Nanobody mutations against the Calditrichota UPF0102 protein EYP36_06580

The nanobody covers a surface of EYP36_06580, a UPF0102 protein from Calditrichota, made up of one face of a helix, the neighboring strands and loops, and an acidic C-terminal tail containing two tryptophans. All structures and effects on binding described here are computed, not measured.

Target sequence: MSKTAKQQLGRKGEELAAAFLTKQGHKIISRNFRHGKGELDIVSIDSQVVVVSEVKSYLAPPLGAAEFRVNKQKQKQIIQTTYAFLAEHPNLQGMDVRFDVLIVDFSTYPAQIIRHRAAFWDEEGWG

Starting nanobody: QVQLQESGGGLVQAGGSLRLSCTYSGQISRIREFGWFRQAPGKERETVATIGYRGPVAQYADAVKGRFTISRDNAKDTVYLEMNSLKPEDTAVYYCASLSPTSDYLFRINWGQGTQVTVSS

Structure prediction before any mutation:
Amino acid sequence: MSKTAKQQLGRKGEELAAAFLTKQGHKIISRNFRHGKGELDIVSIDSQVVVVSEVKSYLAPPLGAAEFRVNKQKQKQIIQTTYAFLAEHPNLQGMDVRFDVLIVDFSTYPAQIIRHRAAFWDEEGWG
Amino acid sequence: QVQLQESGGGLVQAGGSLRLSCTYSGQISRIREFGWFRQAPGKERETVATIGYRGPVAQYADAVKGRFTISRDNAKDTVYLEMNSLKPEDTAVYYCASLSPTSDYLFRINWGQGTQVTVSS
Repeated sequence: MSKTAKQQLGRKGEELAAAFLTKQGHKIISRNFRHGKGELDIVSIDSQVVVVSEVKSYLAPPLGAAEFRVNKQKQKQIIQTTYAFLAEHPNLQGMDVRFDVLIVDFSTYPAQIIRHRAAFWDEEGWG
Repeated sequence: QVQLQESGGGLVQAGGSLRLSCTYSGQISRIREFGWFRQAPGKERETVATIGYRGPVAQYADAVKGRFTISRDNAKDTVYLEMNSLKPEDTAVYYCASLSPTSDYLFRINWGQGTQVTVSS
């Protein structure tokens, strides 16, 4: 897949993920927030919870739980970027936060979206 | 709920040192991570350093590697930031933060009030 085609798949996947979250009752408050080297794909509010969603797009069906995981380095970036996001949004400080992975599976029509709640750390990995 | 209180800020000459302290209280047994952050005037808040509650692994922003050290003393319920070889660009309000679960999949980031560090040339 060319770099341009991969970028277009990612943008389409994020558009579908945002629409899915809106249909589920989320209020989208940010897309593609950047701070330093980190990026948050979608930040939304769901029933007084700040939800940080990492979007992964696939042309073929995901092959198991490993494809839904976010590696340790990416988890650190997401958490650090979430700190920065909340620092810029004082009205959200004090709210609970959830980290989700949204899989956009383009192998079907319409594309299927699968949501997984991410447990981003274990006791060893973050301290 | 976790409460955080920073102290140790002040005015220091370039090349000098300071140690910041952050005492934590409340539901501290669930804390997973601590961090130090800073915000210079007119700039966005940025990560300085993070450390896990139980493990020794710390992470540092590139701008402070080799000069700053984050550490934790659980007997005193305190996280420290030792800042050496301070530069004028380190001038900022420094914030302590913690990350802890509130349920199986929900987390809370708690912030302190901040402490001013001013490095004069």

Residues are numbered sequentially along each chain, without an antibody numbering scheme. Each mutant is built on and compared with the working design, the best nanobody up to that point.

The first mutant is E33->Y/G52->I. In CDR1, E33 hydrogen-bonds to target Y83 and lies against target W126, which G52 in CDR2 only grazes. Predicted binding is greatly reduced, and the pair is dropped. No reliable complex emerges. Both replacements add bulk and may crowd the interface, but their effects cannot be separated.

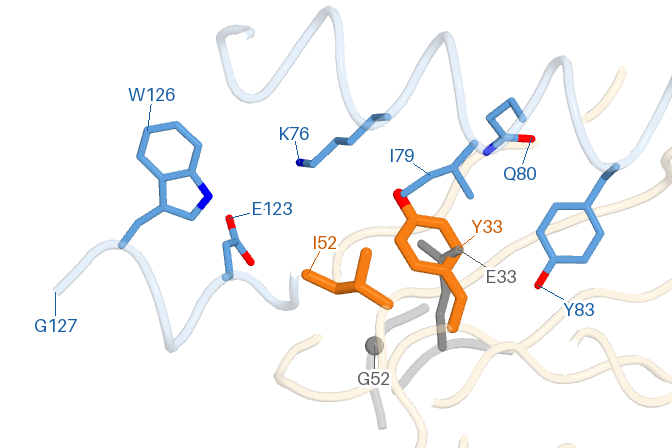
E33->Y/G52->I near target Y83 and W126, with old side chains in gray, new ones in orange and target residues in blue. Here and below, any dashes link polar atoms that lie close in one sampled model; the text counts only contacts that most of the models share.

R32->I replaces a CDR1 arginine that rests on target W121. Predicted binding is essentially unchanged, so R32 stays. The isoleucine meets target W126 instead, perhaps trading one tryptophan contact for a comparable one.

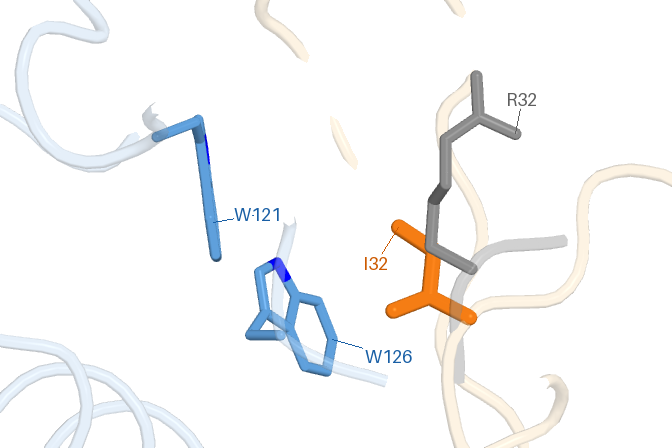
R32->I with target W121 and W126.

In CDR2, R54->Y changes a residue that forms a salt bridge with target E123. The mutation is expected to reduce affinity and is not kept. The mutant's placement is uncertain, but a neutral tyrosine plausibly suits the acidic tail less well than a positive charge.

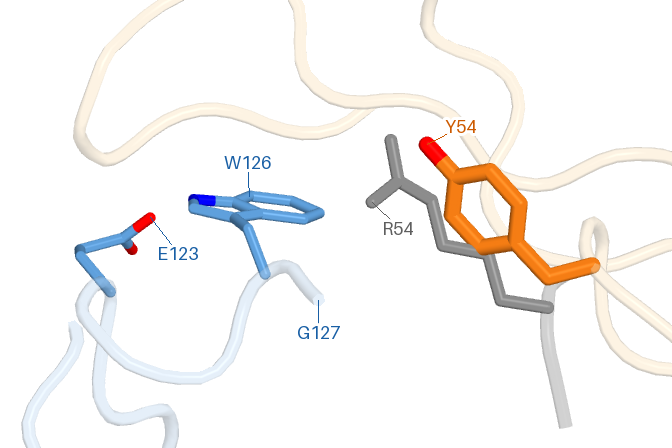
R54->Y with target E123, W126 and G127.

Q59->P alters a CDR2 residue in marginal contact with target K76 and Q80. It is predicted to strengthen binding and joins the working design. The proline makes no lasting target contact, yet nanobody R32 gains a hydrogen bond to the backbone of target E123, E33 gains one to target Q80, and V57 meets target K76. Proline may act indirectly by restricting the nanobody backbone.

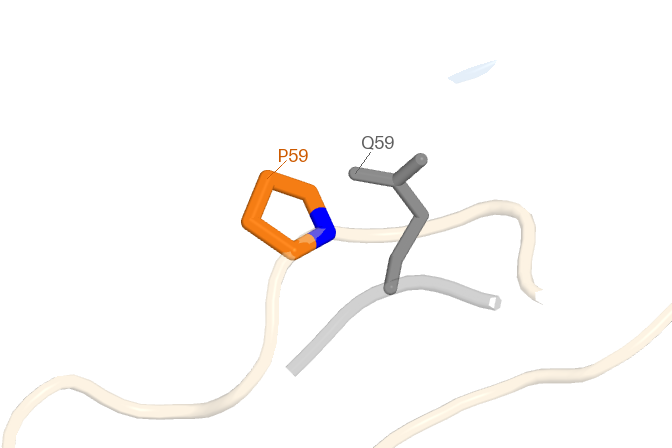
Q59->P, with the old nanobody overlaid on the new pose.

Next comes I31->F/R108->S. I31 in CDR1 lies against target W126 and shares a backbone hydrogen bond with it. R108 in CDR3 hydrogen-bonds to the backbone of target G94 and forms a salt bridge with target D96. The pair is predicted to diminish binding sharply and is discarded. No dependable pose is found. Serine cannot supply the salt bridge, though the larger ring at position 31 could also contribute.

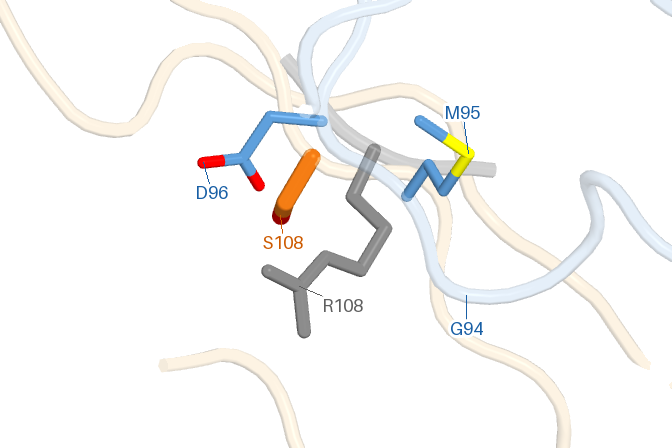
R108->S with target G94, M95 and D96.

L106->G removes a CDR3 side chain nestled against target V49, D96 and R98. Expected affinity falls steeply, and the leucine stays. Glycine only brushes target V97, and the nanobody shifts. Its I109 gains a backbone hydrogen bond to target G94, while V57, T102 and Y105 lose contacts. The leucine probably seats CDR3 against the target's strands.

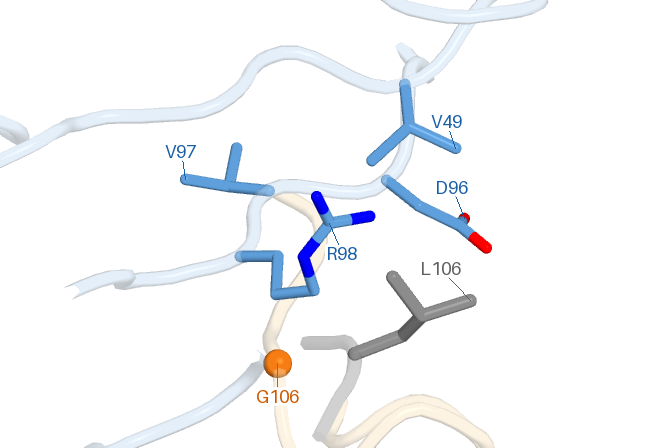
L106->G with target V49, D96, V97 and R98.

L99->Y/R108->G changes two CDR3 residues: L99, which lies against target Y83, and R108, the partner of target G94 and D96. Predicted binding is much reduced, and neither mutation is kept. The complex cannot be modelled with confidence. Both mutants lacking R108 fare similarly, which suggests that it matters, although neither isolates it.

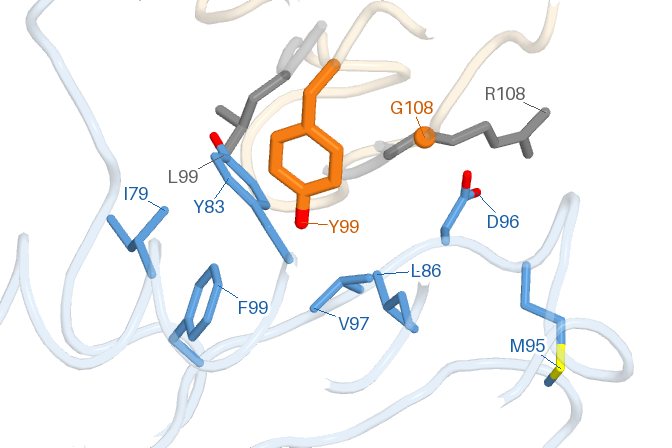
L99->Y/R108->G with target Y83, D96 and nearby residues.

At the base of CDR3, A97->D replaces a small side chain touching target Y83. It is predicted to weaken binding greatly and is set aside. The aspartate hydrogen-bonds to target Y83, but nanobody E33 loses its own bond to that tyrosine, and R32 loses its bond to target E123. A partly buried charge competing with E33 may cost more than the new bond returns.

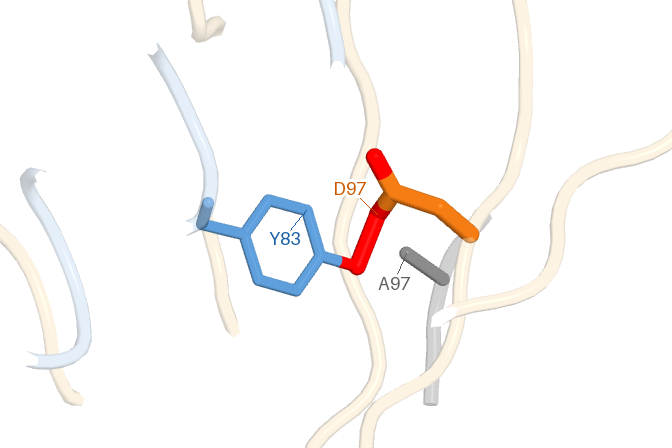
A97->D with target Y83.

F107->L concerns a CDR3 residue that shares a backbone hydrogen bond with target V97 and rests against target F99 and W121. The mutation is expected to reduce affinity and is not adopted. Leucine keeps all three contacts. Elsewhere, nanobody Y53 gains contact with target W126 and R32 loses its bond to target E123. These changes offer no clear explanation.

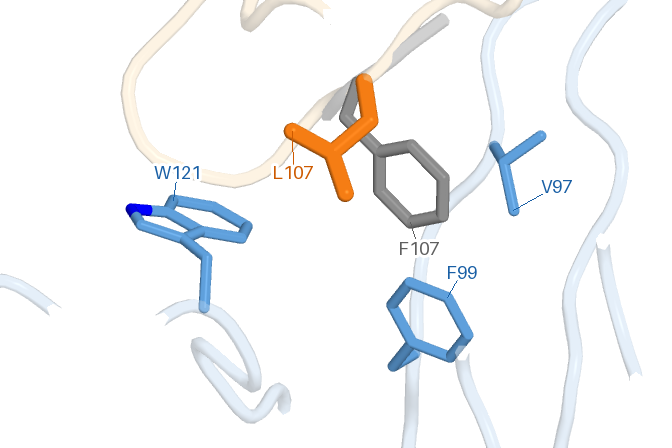
F107->L with target V97, F99 and W121.

P101->R replaces a CDR3 proline that just reaches target W121. It is predicted to boost binding substantially and enters the working design. The arginine only skims target F120, W121 and D122. Meanwhile, nanobody I28 meets target W126, L99 meets target I79 and R54 forms a salt bridge with target E124, although R32 loses its bond to target E123. Positive charge near the acidic tail may help, as may freeing the loop from proline's constraint.

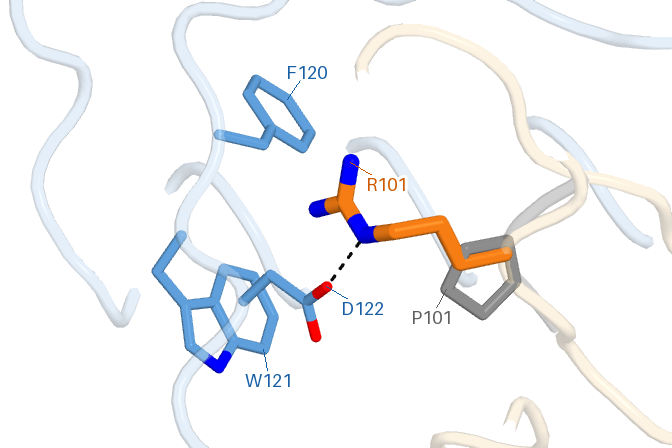
P101->R with target F120, W121 and D122.

T102->V/F107->V puts two valines in CDR3. At this stage T102 hydrogen-bonds to target D96, while F107 bonds to the backbone of target V97 and contacts target F99. Predicted binding is improved, and both mutations are carried forward. V102 lies against target D96 without a hydrogen bond, and V107 keeps the backbone bond while touching target V97 and W121. Nanobody R32 regains its bond to target E123, though I51 and I109 each lose a contact. Valine favors an extended backbone more than leucine does, which might suit position 107, but neither mutation can be credited alone.

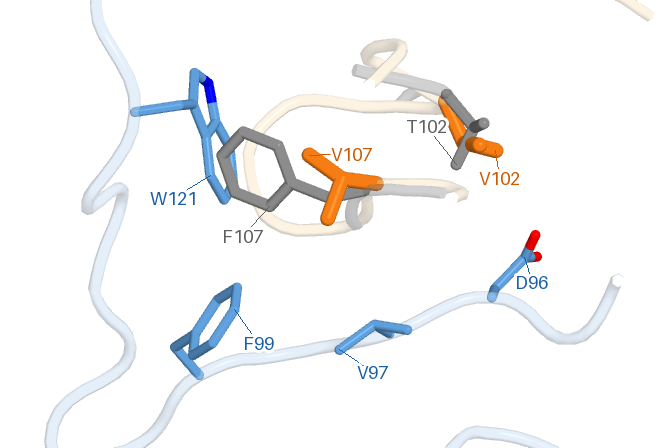
T102->V/F107->V with target D96, V97, F99 and W121.

L106->Y puts an aromatic ring in place of the leucine contacting target V49, D96 and R98. It is predicted to weaken binding severely and is dropped. Tyrosine touches the same three residues, but nanobody Y24 and I28 lose hold of target W126. Taken with the glycine result, this suggests a site that fits leucine closely, where extra bulk disturbs distant contacts.

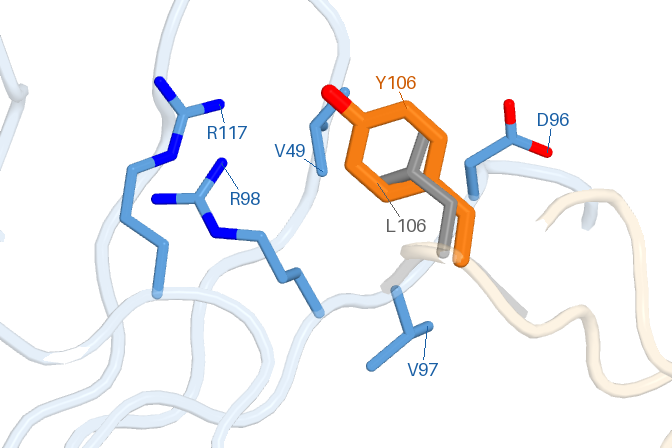
L106->Y with target V49, D96, R98 and their neighbors.

Y105->F removes the hydroxyl from a CDR3 ring lying against target R117 and A118. Expected affinity stays about level, and the working design keeps tyrosine. Phenylalanine makes the same contacts, so the hydroxyl appears dispensable.

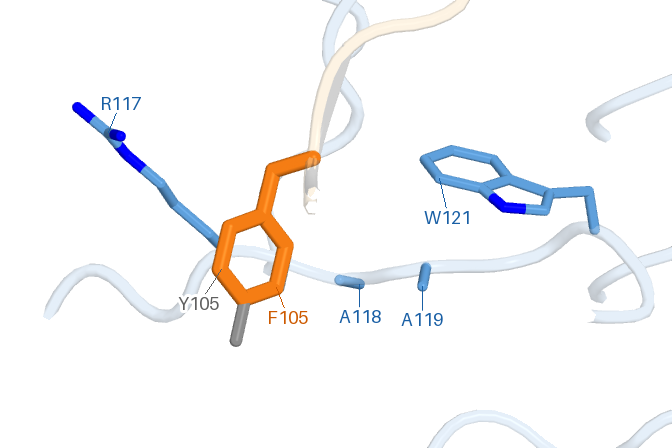
Y105->F with target R117, A118, A119 and W121.

In CDR1, S29->Y enlarges a residue at the fringe of target W126 and G127. This is predicted to diminish binding, so serine remains. The tyrosine finds no stable partner. Nanobody V107 gains contact with target F99, but Y24 and I28 lose theirs with target W126, possibly because the ring disturbs the loop around that tryptophan.

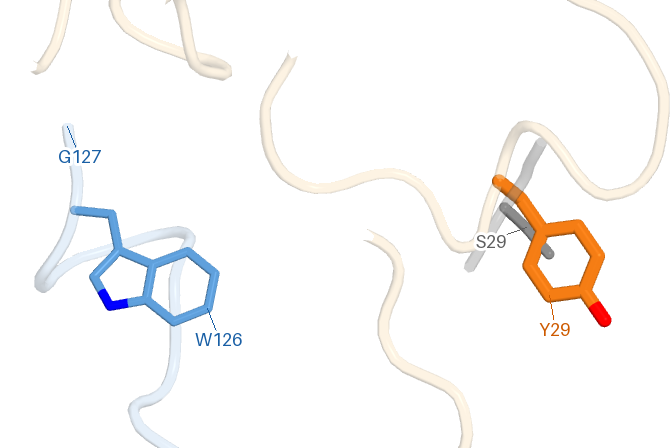
S29->Y with target W126 and G127.

Y53->H changes a CDR2 ring that spans target E124, G125 and W126. Predicted binding is reduced, and the mutation is left out. Histidine still touches target E124 and hydrogen-bonds to the backbone of target G125. It no longer lies against target W126, which also loses nanobody I28 while gaining I51. The larger ring probably covers the tail better.

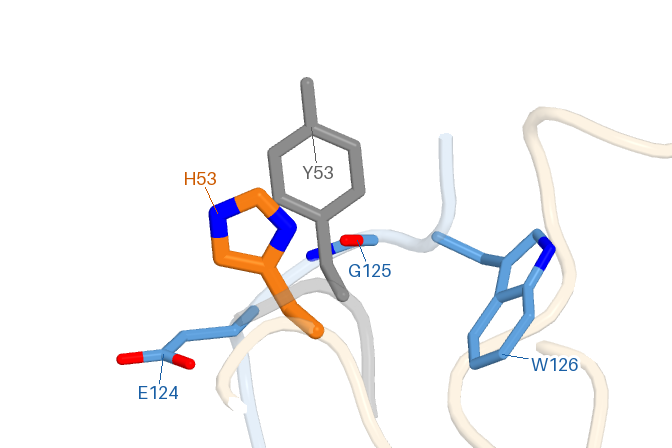
Y53->H with target E124, G125 and W126.

I51->L alters a CDR2 residue in faint contact with target W126. Predicted binding is about the same, and isoleucine is retained. Leucine makes fuller contact with the tryptophan, apparently without net benefit.

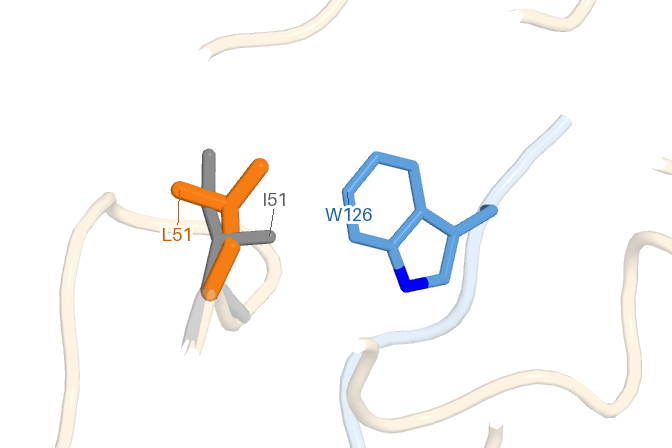
I51->L with target W126.

The best design overall carries Q59->P/P101->R/T102->V/F107->V. It is predicted to bind much more strongly than the starting nanobody, and its interface is modelled with confidence.

Final nanobody: QVQLQESGGGLVQAGGSLRLSCTYSGQISRIREFGWFRQAPGKERETVATIGYRGPVAPYADAVKGRFTISRDNAKDTVYLEMNSLKPEDTAVYYCASLSRVSDYLVRINWGQGTQVTVSS

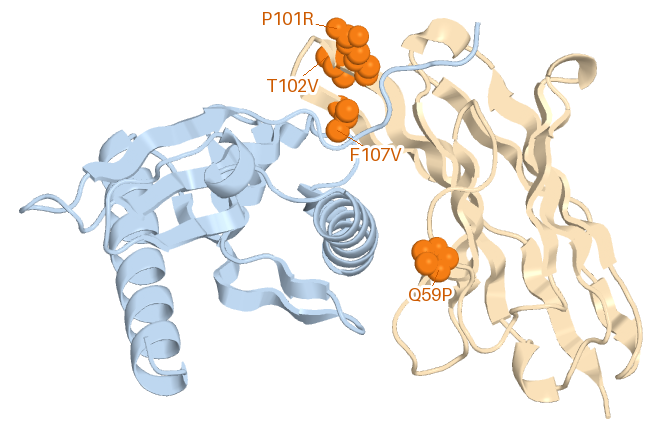
The final complex, with the target in pale blue, the nanobody in pale orange and the changed side chains as orange spheres.

Along the target's strands and the adjoining loop, the predictions favor a closely fitted CDR3. It has leucine at 106, where both glycine and tyrosine are costly, and either tyrosine or phenylalanine at 105. Position 107 makes a backbone bond to target V97, with valine favored there alongside V102. Nanobody R108, paired with target D96, is worth preserving, although the evidence comes only from double mutants.

On the helix, the modelled interface surrounds target Y83 with nanobody F37, A97, I109 and W111, plus a hydrogen bond from E33. Position 97 appears to suit a small, uncharged side chain, and proline is favored at 59, just outside the contact surface.

At the tail, the predictions favor arginines at nanobody positions 54 and 101, which form salt bridges with target E124 and E123 in the final model. They also favor enclosing target W126 with nanobody Y24, I28, I31, F34 and Y53. They argue against a bulky residue at 29, a smaller ring at 53, and mutations that keep or add a local contact while loosening the hold on target Y83 or W126.